# A minibinder against an HNH endonuclease motif protein

The starting design, a 64-residue minibinder, laid its third helix across the strands and loops of an HNH endonuclease signature motif containing protein from Bacteroidales.

Target sequence: MATKQIKPIFGGAYEATEDGEIYSLKRKERRLMVGVVKASGYRMVVITVGRKKQYHNVHRLIAETFIPNPKNYREVNHKDGNKLNNAVANLEWVTASQNQLHAVTSGLRPSLKLNYEKASEIRELYASGNYTQREIAALFNVGKSLIADIINNKRWKRQD

Starting design: DEEFDFNEYLIEKLARKALKKADGDEDAARELFKKYLEQNGTPFTPMLLEMFEAYLDDLEEEEQ

Predicted complex (target, then binder):
Amino acid sequence: MATKQIKPIFGGAYEATEDGEIYSLKRKERRLMVGVVKASGYRMVVITVGRKKQYHNVHRLIAETFIPNPKNYREVNHKDGNKLNNAVANLEWVTASQNQLHAVTSGLRPSLKLNYEKASEIRELYASGNYTQREIAALFNVGKSLIADIINNKRWKRQD
Amino acid sequence: DEEFDFNEYLIEKLARKALKKADGDEDAARELFKKYLEQNGTPFTPMLLEMFEAYLDDLEEEEQ
Repeated sequence: MATKQIKPIFGGAYEATEDGEIYSLKRKERRLMVGVVKASGYRMVVITVGRKKQYHNVHRLIAETFIPNPKNYREVNHKDGNKLNNAVANLEWVTASQNQLHAVTSGLRPSLKLNYEKASEIRELYASGNYTQREIAALFNVGKSLIADIINNKRWKRQD
Repeated sequence: DEEFDFNEYLIEKLARKALKKADGDEDAARELFKKYLEQNGTPFTPMLLEMFEAYLDDLEEEEQ
């Protein structure tokens, strides 16, 4: 059986494993941190550093620990689309636009009629500066003019 | 970007009460914490359990 990599994080108070696990070493026994699956689908753990609680997505902790990021990409993608599979082999650093395109092409965000939640996502994506209105229209499978209307607050208006 | 709006003071108070009642037995304290939450009218959630575990981690950190 091959030895998996394990690396200390947060000054050795915790450990990250190549299989996507986070362990706490703060108590007498080494403890697998089960964490919480958020509404986003990502697993999060609560890390304590000097009595300050920090909320960390496991996939980011694993990627930051094991995967070089010389181009300083901002997001971590799950190659198989399973947000709970945080093994190093399943993770890669990507730009925000690459992450959104993967979600659309893998069926994780199917084309649906717009609503207030999607309009908010559209505004955030445009405000990021990483997407043109045309690219956003393609991501949401709608016409560019509808994207422009949302961005200019002419449709699906932000309350209030 | 996840927001967790819960009363951390109350959570720590109930966790401390549970651990004291269980005489430091973490497994028993965890079950008591769940019971105290229900008695307080607060439905148990995985997030509240994670906060309980963080409280226990903080206690061990004080000994170093």

The binder's M47, E50 and A54 covered a largely nonpolar patch formed by the target's V36, M44, V46 and Y55. Acidic residues further along the helix met the target's K26, R27, R31, R51 and K53, while the binder's N-terminal loop reached target K38. All structures and outcomes here come from a structural model, so they are plausible predictions that no measurement has verified.

Each variant was built on the incumbent, the best design so far. Mutations always refer to the binder.

## The face of helix 3

The first variant was E26->D + E50->T + A54->Q. E26 had formed a salt bridge with target R27, E50 had hydrogen-bonded to the backbone of target V46, and A54 had rested against that valine. The modelled interface deteriorated, and no reliable pose emerged. Losing the hydrogen bond or crowding the valine may have been responsible.

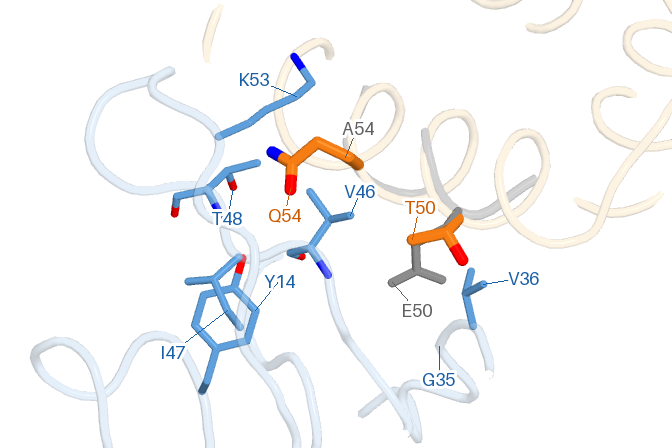
E50->T and A54->Q overlaid on the incumbent's pose near target G35, V36 and V46, with old side chains gray, new ones orange and target residues blue. Each close-up shows one of several predicted models, with close polar atoms joined by dashes; the discussion ignores those that don't recur across predictions.

E53->K + E60->L + E61->R replaced glutamates that faced target K26 and R27, with E53 and E61 making salt bridges. Predicted affinity was lower and the binder's placement uncertain. Positive charges beside this basic loop probably turned attraction into repulsion.

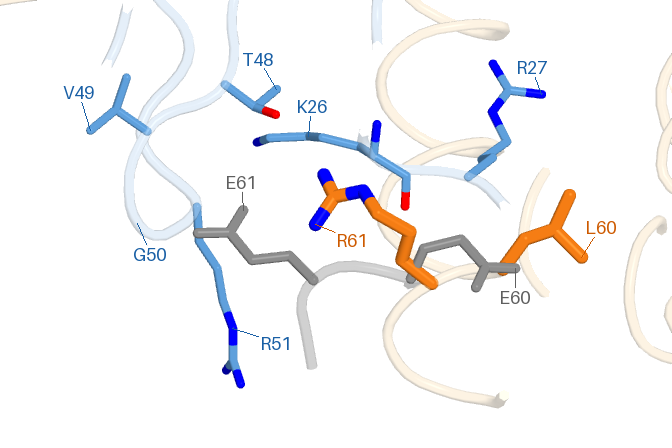
E61->R and E60->L overlaid on the incumbent's pose near target K26 and R27.

Next came E26->A + M51->N + E60->A. E26 had paired with target R27, M51 had leaned on target K53, and E60 had touched target K26 and R27. Predicted affinity was essentially unchanged, so the starting design stayed. N51 hydrogen-bonded to K53, and the binder's D58 switched its salt bridge from K53 to K26. Such gains may have offset the loss of E26's bridge.

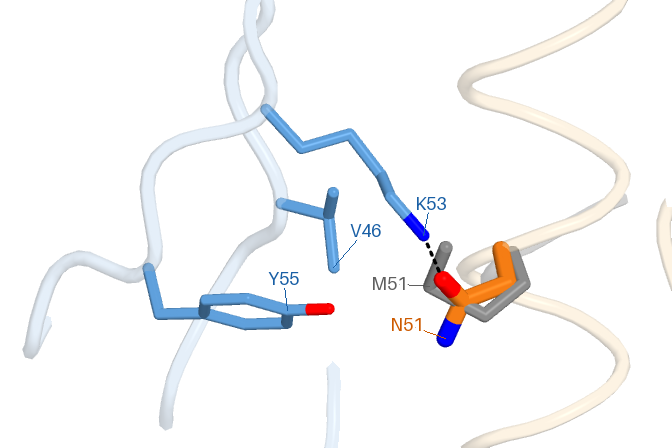
M51->N beside target V46, K53 and Y55.

E50->Y + A54->G + E60->I altered two neighbours of target V46 and a glutamate lying against the basic loop. The modelled interface deteriorated, leaving no dependable pose. Tyrosine may have been too bulky, and glycine tends to destabilize helices.

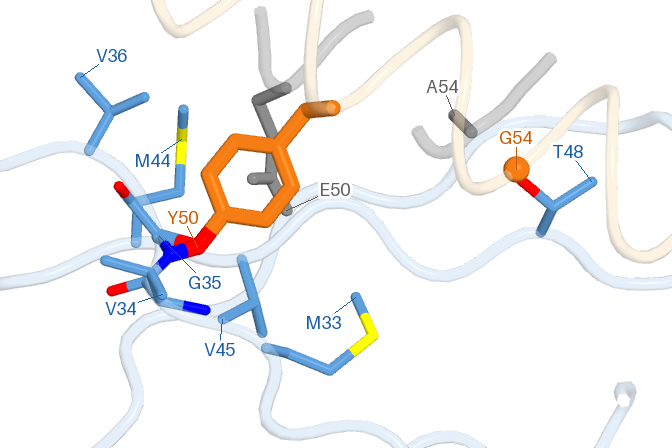
E50->Y and A54->G near target G35, V36 and M44.

In E50->L + A54->T + L56->D, the same pair over target V46 changed along with a leucine touching target R27. Predicted affinity was lower, and the model could not place the binder with confidence. Positions 50 and 54 looked sensitive, although they had only ever changed together.

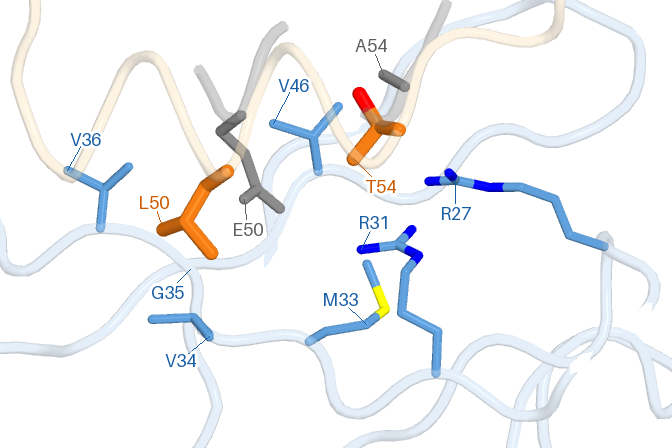
E50->L and A54->T overlaid on the incumbent's pose near target G35, V36 and V46.

## Around the target's M44 and Y55

F4->M + M47->I + M51->V exchanged one set of hydrophobic residues for another. F4 had touched target K38 and M44, M47 had spanned target V36, M44 and Y55, and M51 had met target K53. The modelled interface improved, making this the incumbent. I47 kept V36 and M44, while the binder's M4, F6 and V51 gathered around target Y55. Binder E3 also hydrogen-bonded to the backbone of target A39. Shorter side chains on the helix may have let the N-terminal loop settle closer.

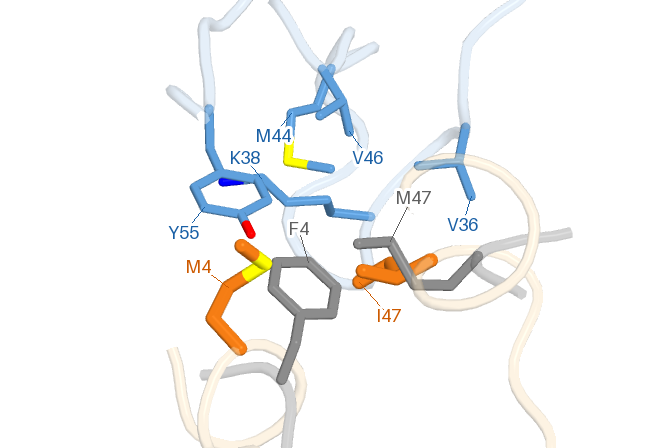
M47->I and F4->M among target V36, K38, M44 and Y55.

E12->D + E26->D + Y55->F involved a residue with no steady contact, the partner of target R27, and the binder's own Y55, which lay against target K53. Predicted affinity held level, and the incumbent remained. F55 kept the lysine contact, suggesting that the ring mattered more than its hydroxyl. D26 lost its salt bridge at no evident cost.

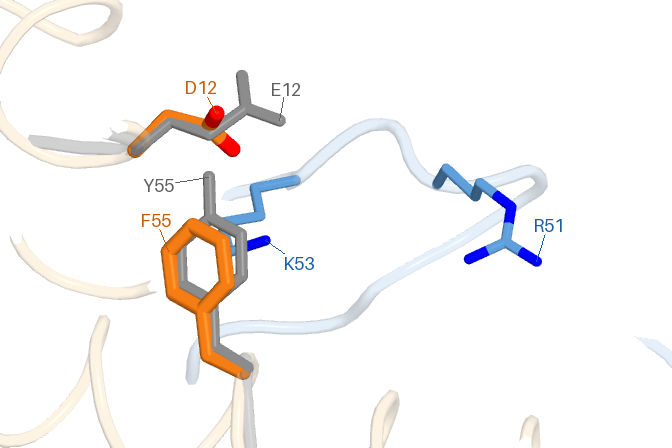
Y55->F and E12->D near target R51 and K53.

## The flanks of helix 3

E53->G + L56->M changed a glutamate held to target R27 by a salt bridge and a backbone hydrogen bond, plus a leucine that grazed the same arginine. The modelled interface deteriorated. Both replacements only brushed R27, and binder D58 lost its hydrogen bond to target T48. Glycine may have loosened the helix.

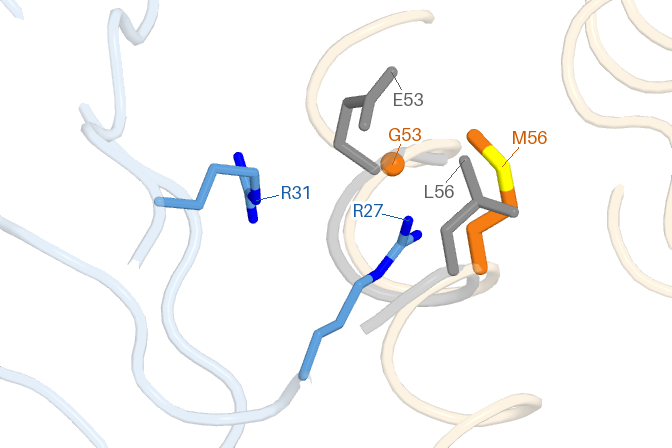
E53->G and L56->M beside target R27 and R31.

With I47->L + E62->R, the old isoleucine had contacted target V36 and M44, and the glutamate had just reached target R51. Predicted affinity came out lower. L47 kept only V36, the binder's D1 and E3 let go of target K38, and R62 put a positive charge beside R51. Either the altered shape or the repulsion could explain the result.

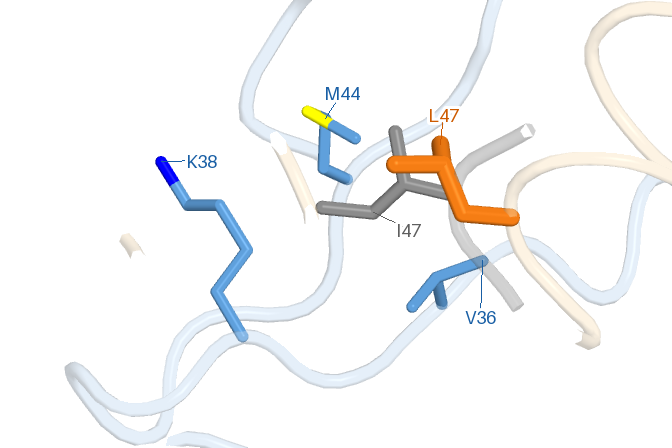
I47->L beside target V36, K38 and M44.

E2->P + E53->L + L56->V returned to the salt bridge and the light leucine contact at target R27, and also changed a loop residue with no steady partner. The modelled interface improved, and all three mutations were carried forward. V56 sat more firmly against R27, while L53 only skimmed it. The salt bridge was evidently dispensable, perhaps because leucine, unlike glycine, supports a helix well.

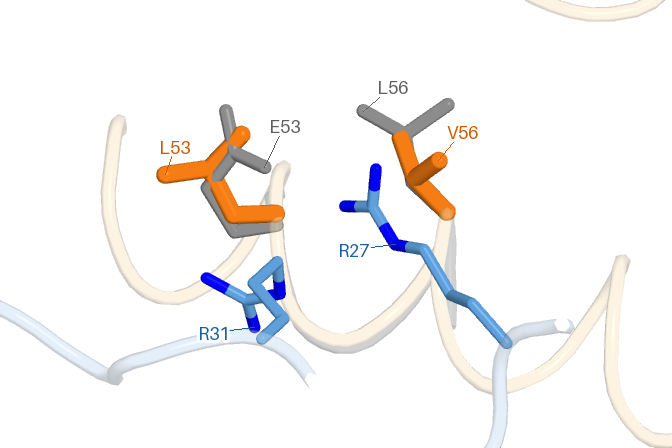
E53->L and L56->V beside target R27 and R31.

## The binder's C-terminal end

E60->Y + E63->N replaced one glutamate resting on target R27 and another with no steady contact. Predicted affinity was higher, so this became the incumbent. Y60 lay against R27, while binder V56 and D57 lost their close fit with it, and N63 found no partner. These contacts did not explain the gain.

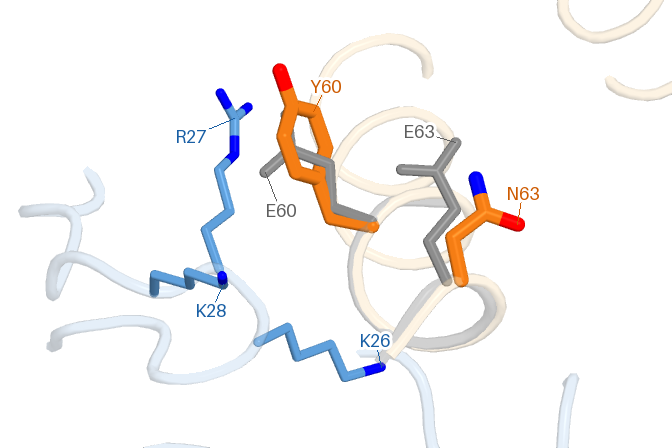
E60->Y and E63->N near target K26, R27 and K28.

E38->K + L49->N + Y60->E changed two positions without steady target contacts and reverted the tyrosine on target R27. The modelled interface improved, and the variant took over. Binder V56 and D57 closed on R27 again, and binder E61 made a backbone-to-backbone hydrogen bond with target K26. The tyrosine was thus unnecessary, and the mutations away from the interface may have helped indirectly.

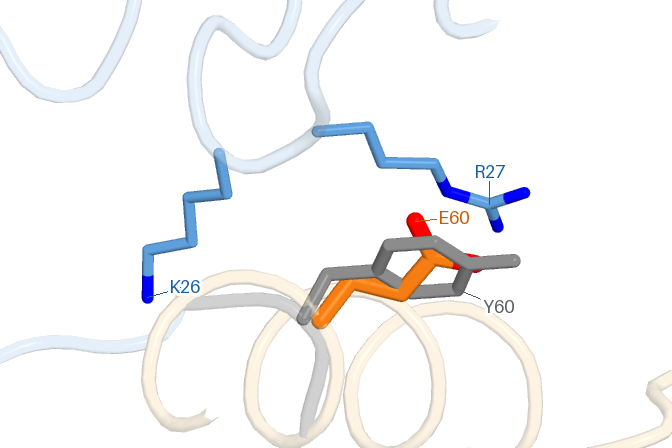
Y60->E beside target K26 and R27.

## The N-terminal region and the target's lysines

E3->F + D58->A removed two acids. E3 had touched target K38 and hydrogen-bonded to the A39 backbone, while D58 had bridged target K26 and K53 and hydrogen-bonded to T48. Predicted affinity was far lower, with no trustworthy pose. Polar anchors had probably been lost at both ends of the interface.

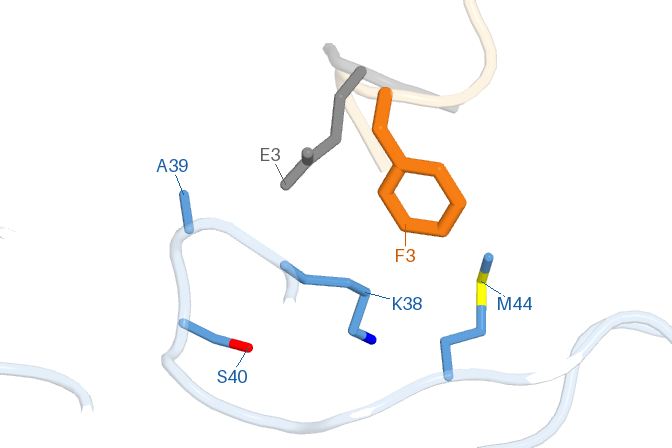
E3->F near target K38, A39 and M44.

E3->A + E12->D + D58->Y changed those same acids and a glutamate that grazed target R51. The modelled interface deteriorated sharply. A3 made no steady contact, and Y58 lay against target G50 and R51 instead. D12 gained a salt bridge to target K53, apparently too little to compensate.

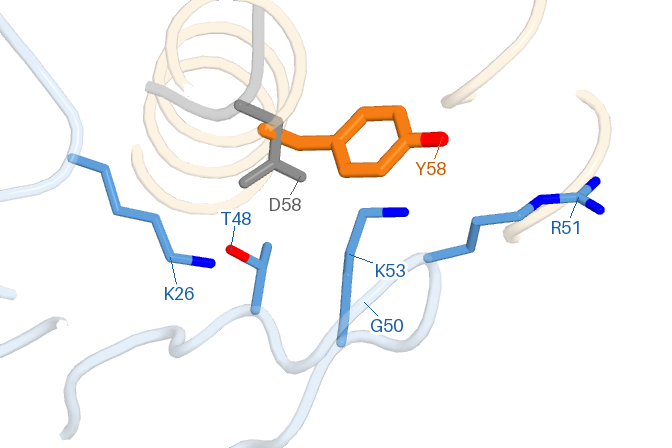
D58->Y among target K26, T48, G50, R51 and K53.

In E8->L + E12->R + E60->G, E8 had hydrogen-bonded to target Y55, E12 had brushed target R51, and E60 had touched target R27. Predicted affinity was much lower and the pose unresolved. The lost hydrogen bond, an arginine near R51 and a glycine in the helix were all plausible causes.

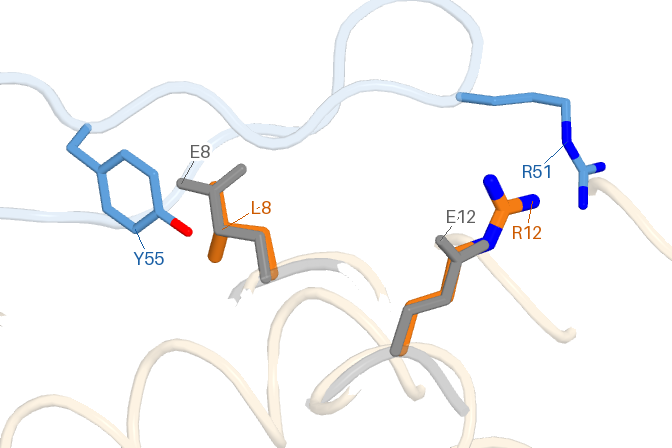
E8->L and E12->R overlaid on the incumbent's pose near target R51 and Y55.

M4->D + P46->V + L53->Y altered a methionine against target M44 and Y55, a proline against target V36, and a leucine at the edge of target R27 and R31. The modelled interface deteriorated greatly, and no convincing pose remained. Aspartate likely suited the nonpolar patch poorly, though its effect was not isolated.

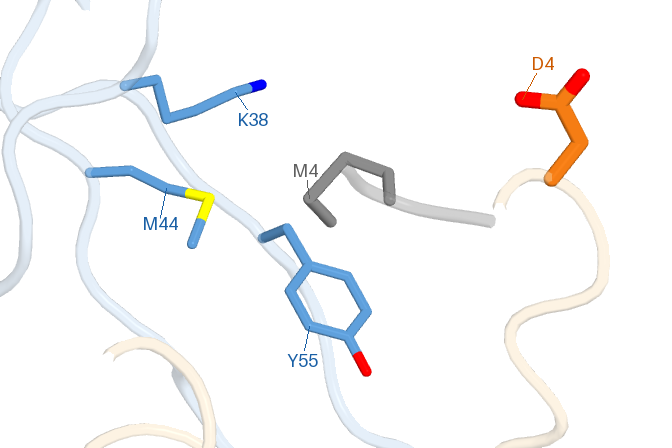
M4->D overlaid on the incumbent's pose near target K38, M44 and Y55.

D1->E + D58->N + E62->S changed the salt-bridge partner of target K38, the aspartate between target K26 and K53, and a glutamate with no steady contact. Predicted affinity was far lower. E1 kept its bridge and S62 stayed free, but N58 merely touched target T48, without the salt bridges or hydrogen bond. Since asparagine resembles aspartate in size, this pointed to the charge at position 58.

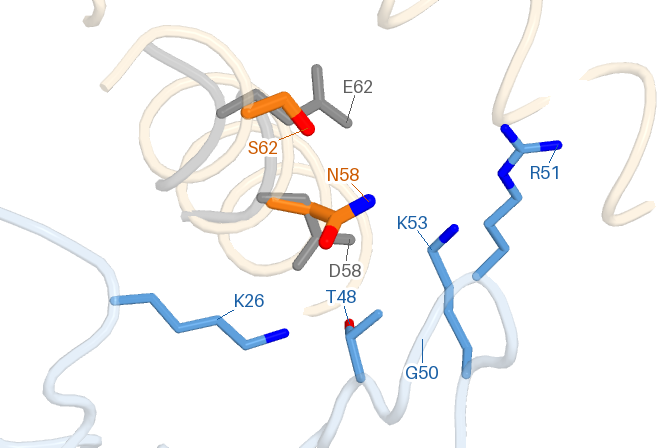
D58->N and E62->S near target K26, T48, R51 and K53.

E3->Y + P46->V + E62->D replaced the glutamate holding target K38 and A39, the proline on target V36, and the unpartnered E62. The modelled interface deteriorated severely, and the binder's position became uncertain. Every replacement of E3 or P46 had accompanied a large loss, though always alongside other mutations.

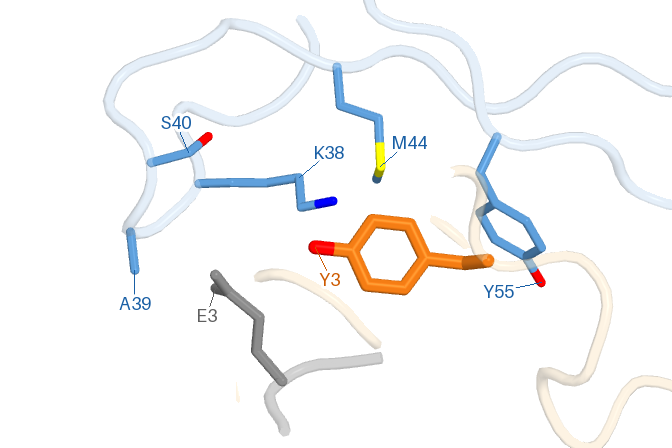
E3->Y overlaid on the incumbent's pose near target K38, A39 and M44.

## What the target wants from a binder

The best design was the incumbent produced by E38->K + L49->N + Y60->E. Its modelled interface was confident and much improved over the start.

Final design: DPEMDFNEYLIEKLARKALKKADGDEDAARELFKKYLKQNGTPFTPILNEVFLAYVDDLEEENQ

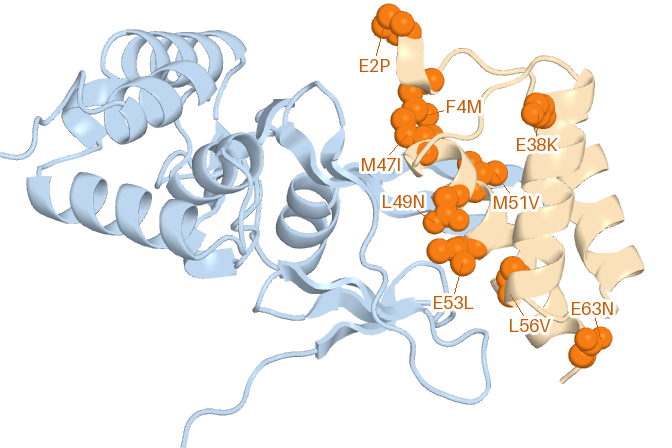
The final complex, with the target pale blue, the binder pale orange and side chains that differ from the start as orange spheres.

The predictions favor a snug hydrophobic centre ringed by acids. Over the target's V36, M44, V46 and Y55, they favor the binder's M4, F6, I47 and V51, with P46, E50 and a small A54 retained. Binder position 55 can present either tyrosine or phenylalanine to target K53.

Around that centre, the strongest case is for binder D58, whose charge engages target K26 and K53. The model also favors keeping binder D57 and E61 against the basic loop, D1 and E3 near target K38 and A39, and E8 on target Y55. Binder positions 26 and 60 are more forgiving, and 53 and 56 can be leucine and valine.

The predictions argue against neutralizing position 58, adding positive charge near the target's lysines and arginines, putting glycine in helix 3, or placing an acid at position 4. Because mutations always came in groups, each of these preferences remains an inference.